Interviewer: An aspartate sits beside a valine and a tyrosine on the strands of our target, the bacterial ribosomal protein bL25, placing a charge next to a greasy patch.

The target is: MSLVLNATKRDDMGKGASRRLRHAKKLPAVVYGGTREAVSITLEQKDVQHELPSEDFYSQVLSLNIDGSKEDVLLRDIQHHPYKQEVLHMDFIRVDAKQVVHVHTPLHFVGEENSPGIKQEGGVVSHIVNEVEMECLPKNIPQFIEVDLSEMHVGDIIHLTDLNLPEGVEVLALKQGEEHDTAVCSMHARKGGGDEEEETAEVAADEAEGSEEES

The starting minibinder, our first reference, is: NNHSPYYLQMLEIRMEIFRDEMEEYQEEFENVKRAIEAGYDTKEAREDKVYYRTMAKLFKELYLEAYRESQ

The predicted pose of the binder on its target:
Amino acid sequence: MSLVLNATKRDDMGKGASRRLRHAKKLPAVVYGGTREAVSITLEQKDVQHELPSEDFYSQVLSLNIDGSKEDVLLRDIQHHPYKQEVLHMDFIRVDAKQVVHVHTPLHFVGEENSPGIKQEGGVVSHIVNEVEMECLPKNIPQFIEVDLSEMHVGDIIHLTDLNLPEGVEVLALKQGEEHDTAVCSMHARKGGGDEEEETAEVAADEAEGSEEES
Amino acid sequence: NNHSPYYLQMLEIRMEIFRDEMEEYQEEFENVKRAIEAGYDTKEAREDKVYYRTMAKLFKELYLEAYRESQ
């Protein structure tokens, strides 16, 4: 069962239209691709907010109901507000049942607490990637790929070629050659046994510029 | 692929949307700036001033990004 989003064609353009859209708690989006022209649409902010936590929103074919006419689409781009819970814009690409699509499929890592590396060897698992780009027909899009860690040992690495893929699904990177068989997760020995500050110094620093114009 | 006729049409629509948003937020910024200068200088007005300027800058950058991709 696909997610359904209700939308309307956007015909209120020009001066003041964007302000009216925001006041109505709506957001602009574009539907493009296939053999038809791009269409500007609007969506309800609350409907989009309801779907944001779902993995399927980003990885599965969605049904857009545009003024009563349904289209199958994939989410291609989303613009978030920098510091409010608000979506500013979205792009959707139309899907054709007979053409392959590229999707980012989430990985679900299971069984790691039962692995010999965790239970017996004092290992730590690193999830190097949490999603993989796949190529498949729309009907074959997997919801997720399960990665079973229950037999991992310290020193083991799971690569893209080790993934258990459903029929009709290919990993896009592997189509470019065996040298693109990158690691998905690894298990390694706990470092030093000491306290460490493994938190990233990565700054989730937003682009705050508080320079007011009085400034 | 990314530069098919329909993809470029999508970029043009995005650019129009982002330009319109930028211009409206810039207008709101100018309006609140004038209100503050006229003596309606409240905490809320100062917060709105920063917000509108920030949003105008954001949509300007989004517009420019789409423009560069359309080239």

Designer: All structures and binding effects here are computed, so experiments might disagree.

Interviewer: What does I to V at position 13 of the binder do?

Designer: I13, on the first helix, rests against target V30 and A38. The mutant ranks lower and has no reliable pose. Valine may be too short for this patch.

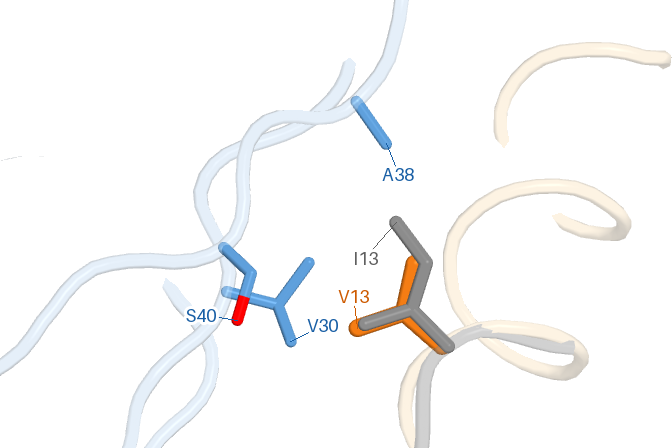
I to V at position 13, overlaid on the reference pose, with old side chain gray, new orange, and target V30, A38 and S40 blue. These views use one predicted model apiece and draw its polar contacts as dashes; the discussion ignores those that don't recur across predictions.

Interviewer: And E to Q at position 16?

Designer: E16 only grazes target M13. The swap is predicted to be tolerated, but isn't kept. Glutamine makes no lasting contact, so the charge seems unimportant.

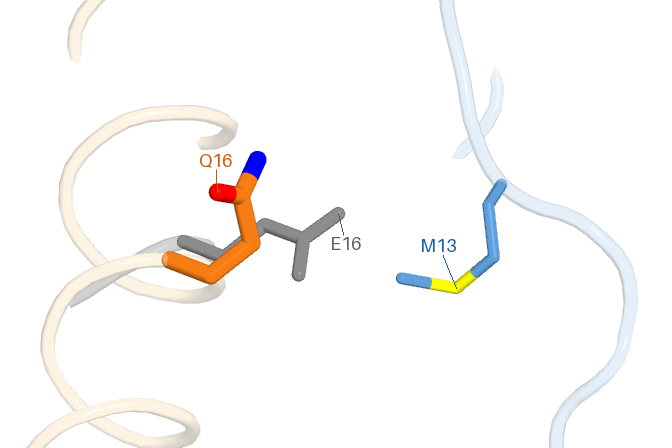
E to Q at position 16, beside target M13.

Interviewer: What about I to H at position 13, against target V30 and A38?

Designer: That is predicted to bind worse. No dependable pose emerges; a polar ring probably suits those nonpolar neighbors poorly.

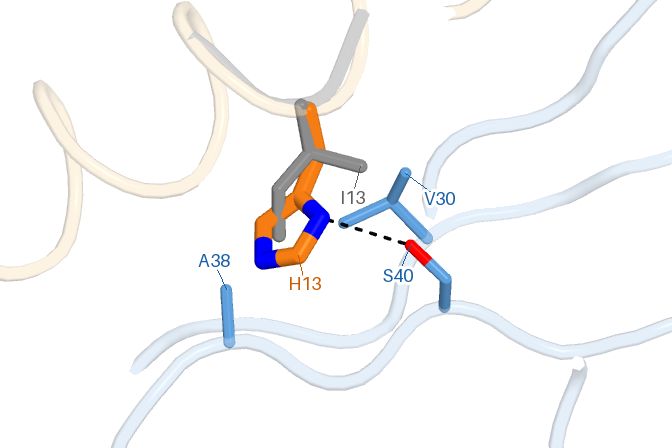
I to H at position 13, near target V30 and A38.

Interviewer: R to L at position 14, with E to K at position 28?

Designer: Both original residues form salt bridges, R14 with target D77 and D91, E28 with target R19. The pair ranks lower, with no convincing pose. Lost charge pairing is plausible, though neither swap is isolated.

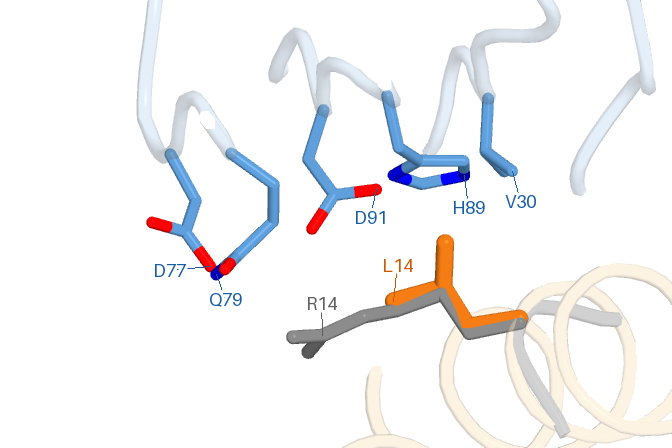
R to L at position 14, overlaid on the reference pose, near target D77 and D91.

Interviewer: I to S at position 13, on the target's V30 patch?

Designer: It is predicted to be damaging, and the binder's placement is uncertain. Small, polar serine likely leaves the patch uncovered.

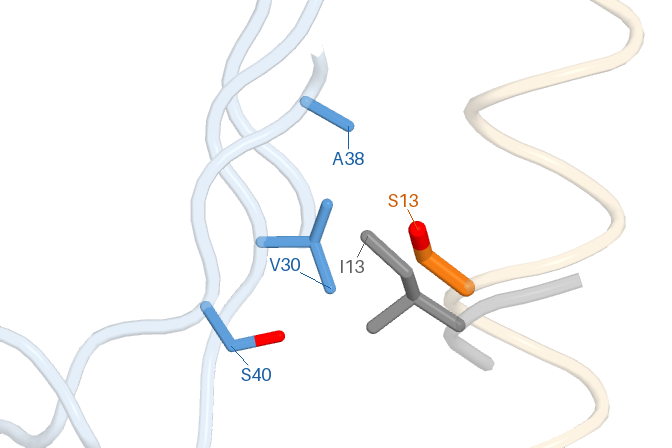
I to S at position 13, near target V30 and A38.

Interviewer: M to V at position 10, plus F to L at position 59?

Designer: M10 lies against target V30 and Y32, while F59, on the second helix, meets target L88. The mutant is predicted to bind more weakly and lacks a clear pose. Either smaller side chain could loosen the packing.

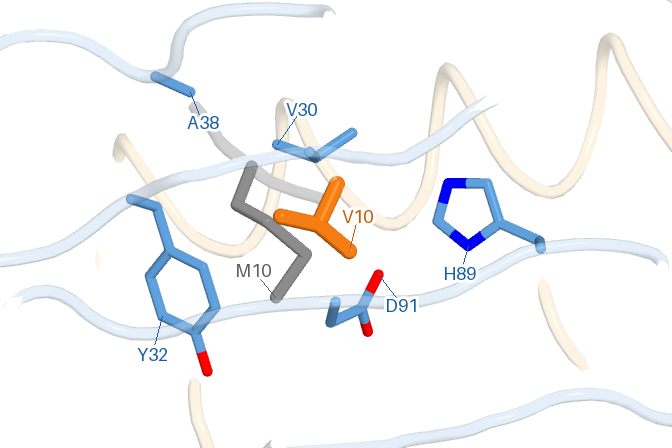
M to V at position 10, near target V30 and Y32.

Interviewer: I to G at position 17?

Designer: I17 nestles against target P28 and H89. Glycine ranks lower, without a trustworthy pose, perhaps because it removes that packing and makes the helix floppier.

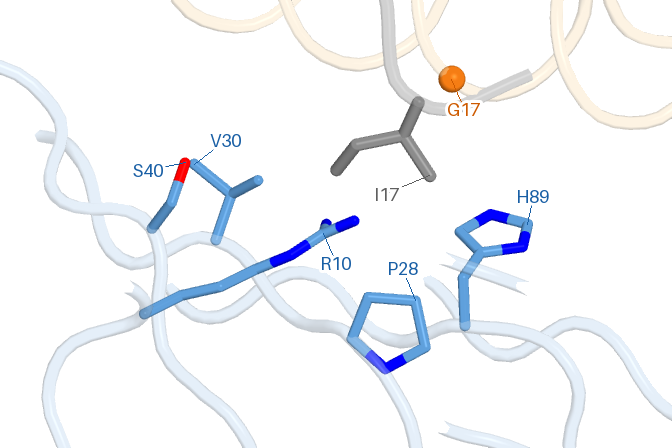
I to G at position 17, near target P28 and H89.

Interviewer: R to K at position 14, where arginine bridges target D77 and D91?

Designer: This ranks far higher and becomes the reference. Lysine keeps only the D91 bridge, but lies against target V30, H89 and D91. Its slimmer tip may fit more snugly while still answering the aspartate's charge.

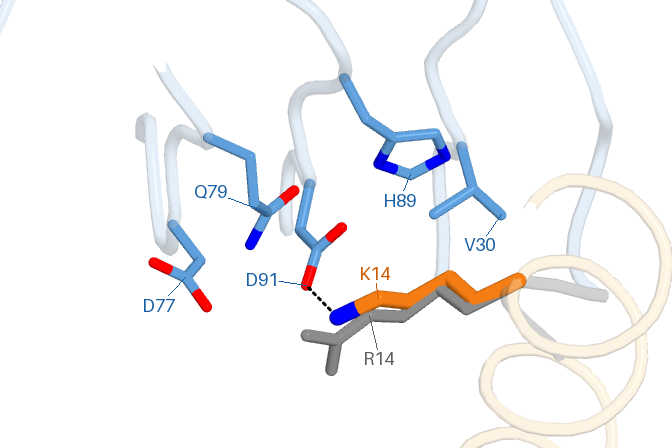
R to K at position 14, among target V30, D77, H89 and D91.

Interviewer: M to L at position 55?

Designer: M55, on the second helix, touches target loop residues H81 and P82. The mutant is predicted to bind far worse. Leucine reaches only H81, and binder Y51 loses its hydrogen bond to that histidine. Other contacts appear, including binder T54 with target Y83, so the size of the drop isn't well explained.

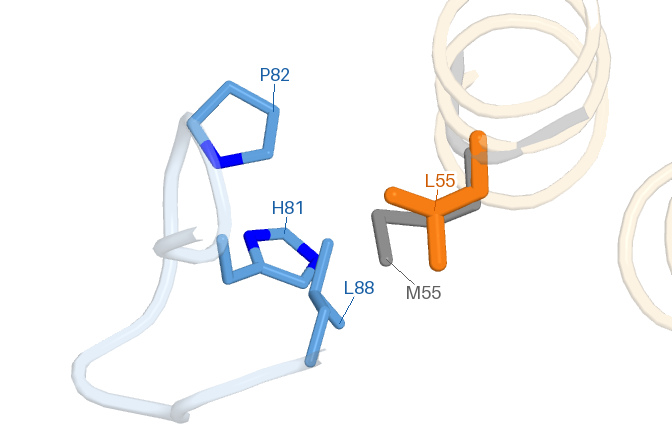
M to L at position 55, with the old binder overlaid on the new pose, near target H81 and P82.

Interviewer: I to P at position 13, facing target V30 and A38?

Designer: It ranks lower. Proline retains only V30, and binder Y6 shifts toward target G33 and G34. Lost packing and a distorted helix could both contribute.

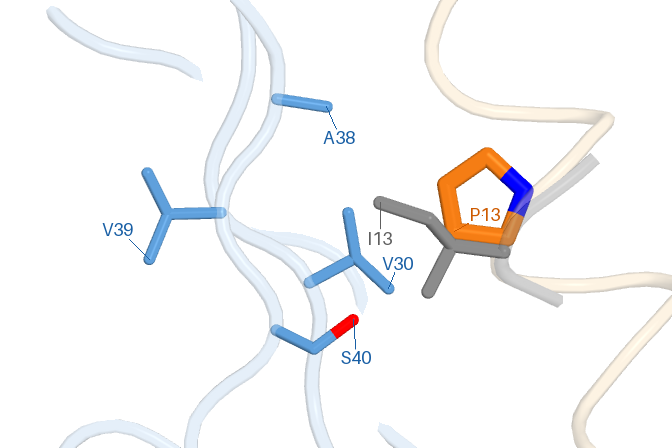
I to P at position 13, near target V30 and A38.

Interviewer: D to T at position 20, with E to L at position 21?

Designer: D20 hydrogen-bonds to the backbone of target G14; E21 touches target S18 and pairs with R22. Together the swaps are predicted to be severely damaging, leaving no credible pose. Losing either acid might unfasten this part of the helix.

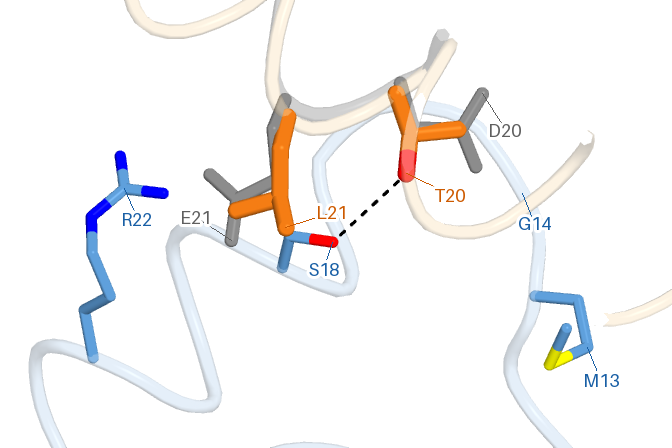
D to T at position 20 and E to L at position 21, near target G14, S18 and R22.

Interviewer: Y to E at position 51?

Designer: Y51 hydrogen-bonds to target H81 and leans on Y83 and K84. The mutant is predicted to bind more tightly, so E51 joins K14 in the reference. Glutamate keeps the H81 bond and Y83 contact while adding a salt bridge to K84, the likely source of the gain.

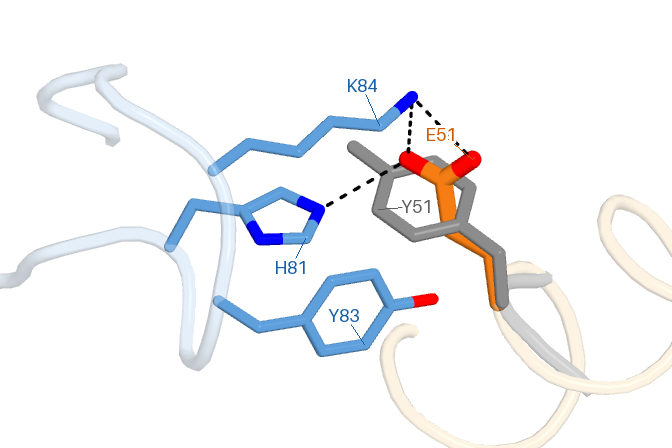
Y to E at position 51, with the old binder overlaid on the new pose, near target H81, Y83 and K84.

Interviewer: E to D at position 16?

Designer: E16 now brushes target M13 and G14. The ranking is essentially unchanged, and the reference stays. Aspartate finds no steady partner, again suggesting a peripheral position.

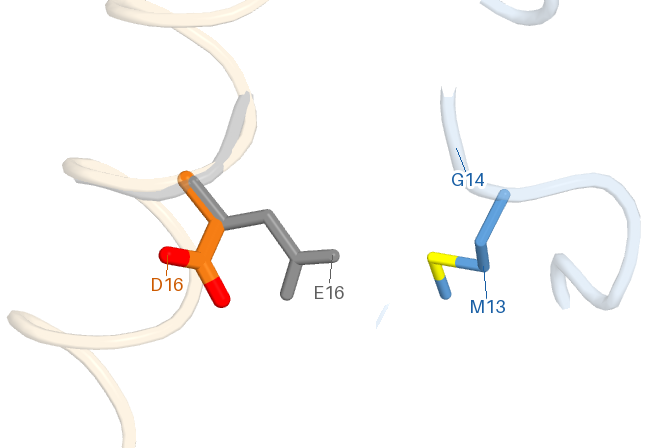
E to D at position 16, beside target M13 and G14.

Interviewer: Y to T at position 6, together with M to L at position 55?

Designer: Y6 lies along target T35, R36 and E37; M55 touches target H81, P82 and L88. The pair is predicted to be advantageous, and both swaps are kept. Threonine hydrogen-bonds to the backbone of target G33, leucine contacts H81 and P82, and binder I13 gains target V39, although K14 loses target V30. The smaller threonine may let the helix settle closer. Leucine alone ranks far lower in the Y51 background, so its effect may depend on its neighbors, and neither swap can take sole credit.

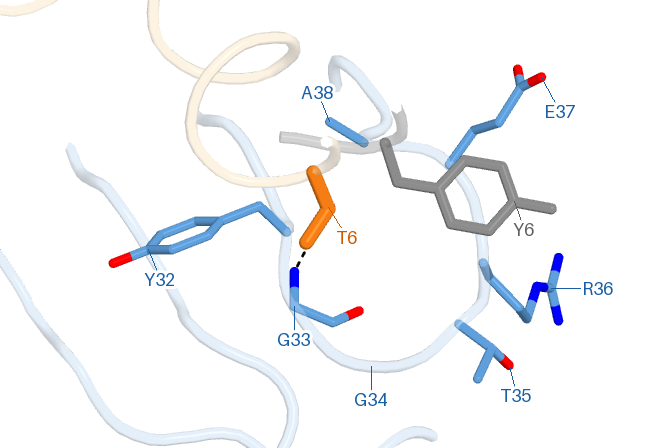
Y to T at position 6, near target G33, T35, R36 and E37.

Interviewer: M to Y at position 10, against target V30 and Y32?

Designer: It ranks about level and isn't adopted. Tyrosine keeps those contacts, adds target A38 and hydrogen-bonds to D91, but binder T6 loses target G33 and I13 loses target V39. The gains and losses may cancel.

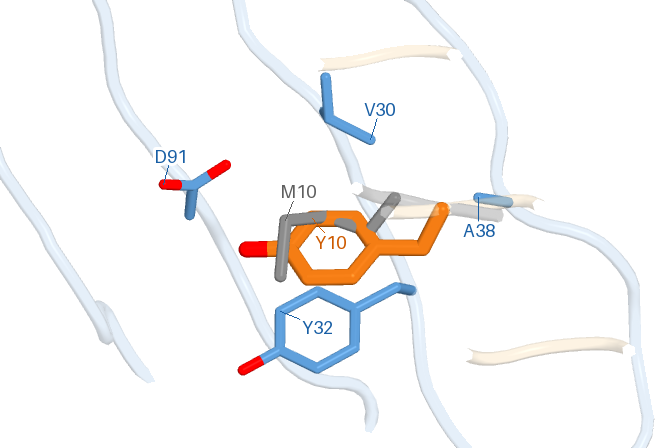
M to Y at position 10, among target V30, Y32, A38 and D91.

Interviewer: Which design is best overall?

Designer: The one carrying T6, K14, E51 and L55. It ranks far higher than the start, and its interface is confidently predicted.

Its sequence is: NNHSPTYLQMLEIKMEIFRDEMEEYQEEFENVKRAIEAGYDTKEAREDKVEYRTLAKLFKELYLEAYRESQ

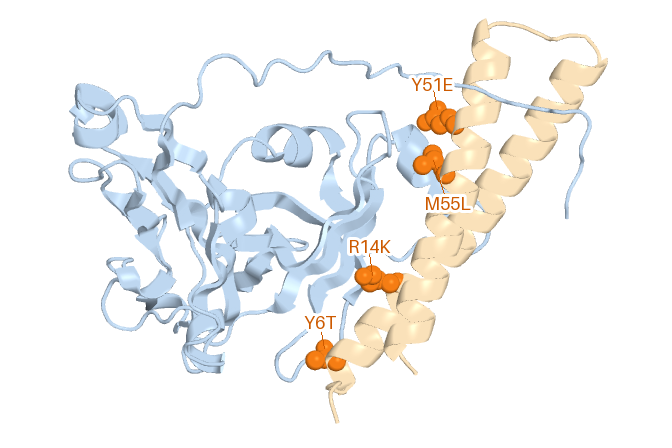
The final complex, target pale blue and binder pale orange, with side chains that differ from the start as orange spheres.

Interviewer: So what does this target want from a binder?

Designer: Over the target's strands, the predictions favor isoleucine at binder positions 13 and 17, methionine or tyrosine at 10, and lysine at 14 facing target D91. They favor keeping the acids at 20, 21 and 28, around the target's arginine-bearing helix, though that evidence comes from paired swaps. Binder E24 also hydrogen-bonds to the backbone there, but is never varied.

At the target's H81 to K84 loop, they favor glutamate at 51 with nonpolar residues nearby. Threonine at 6 and leucine at 55 are supported only together, alongside E51. Position 16 accepts conservative swaps. The things to avoid are smaller, polar or helix-breaking residues at 13, glycine at 17, and stripping away the charges that pair with the target's own.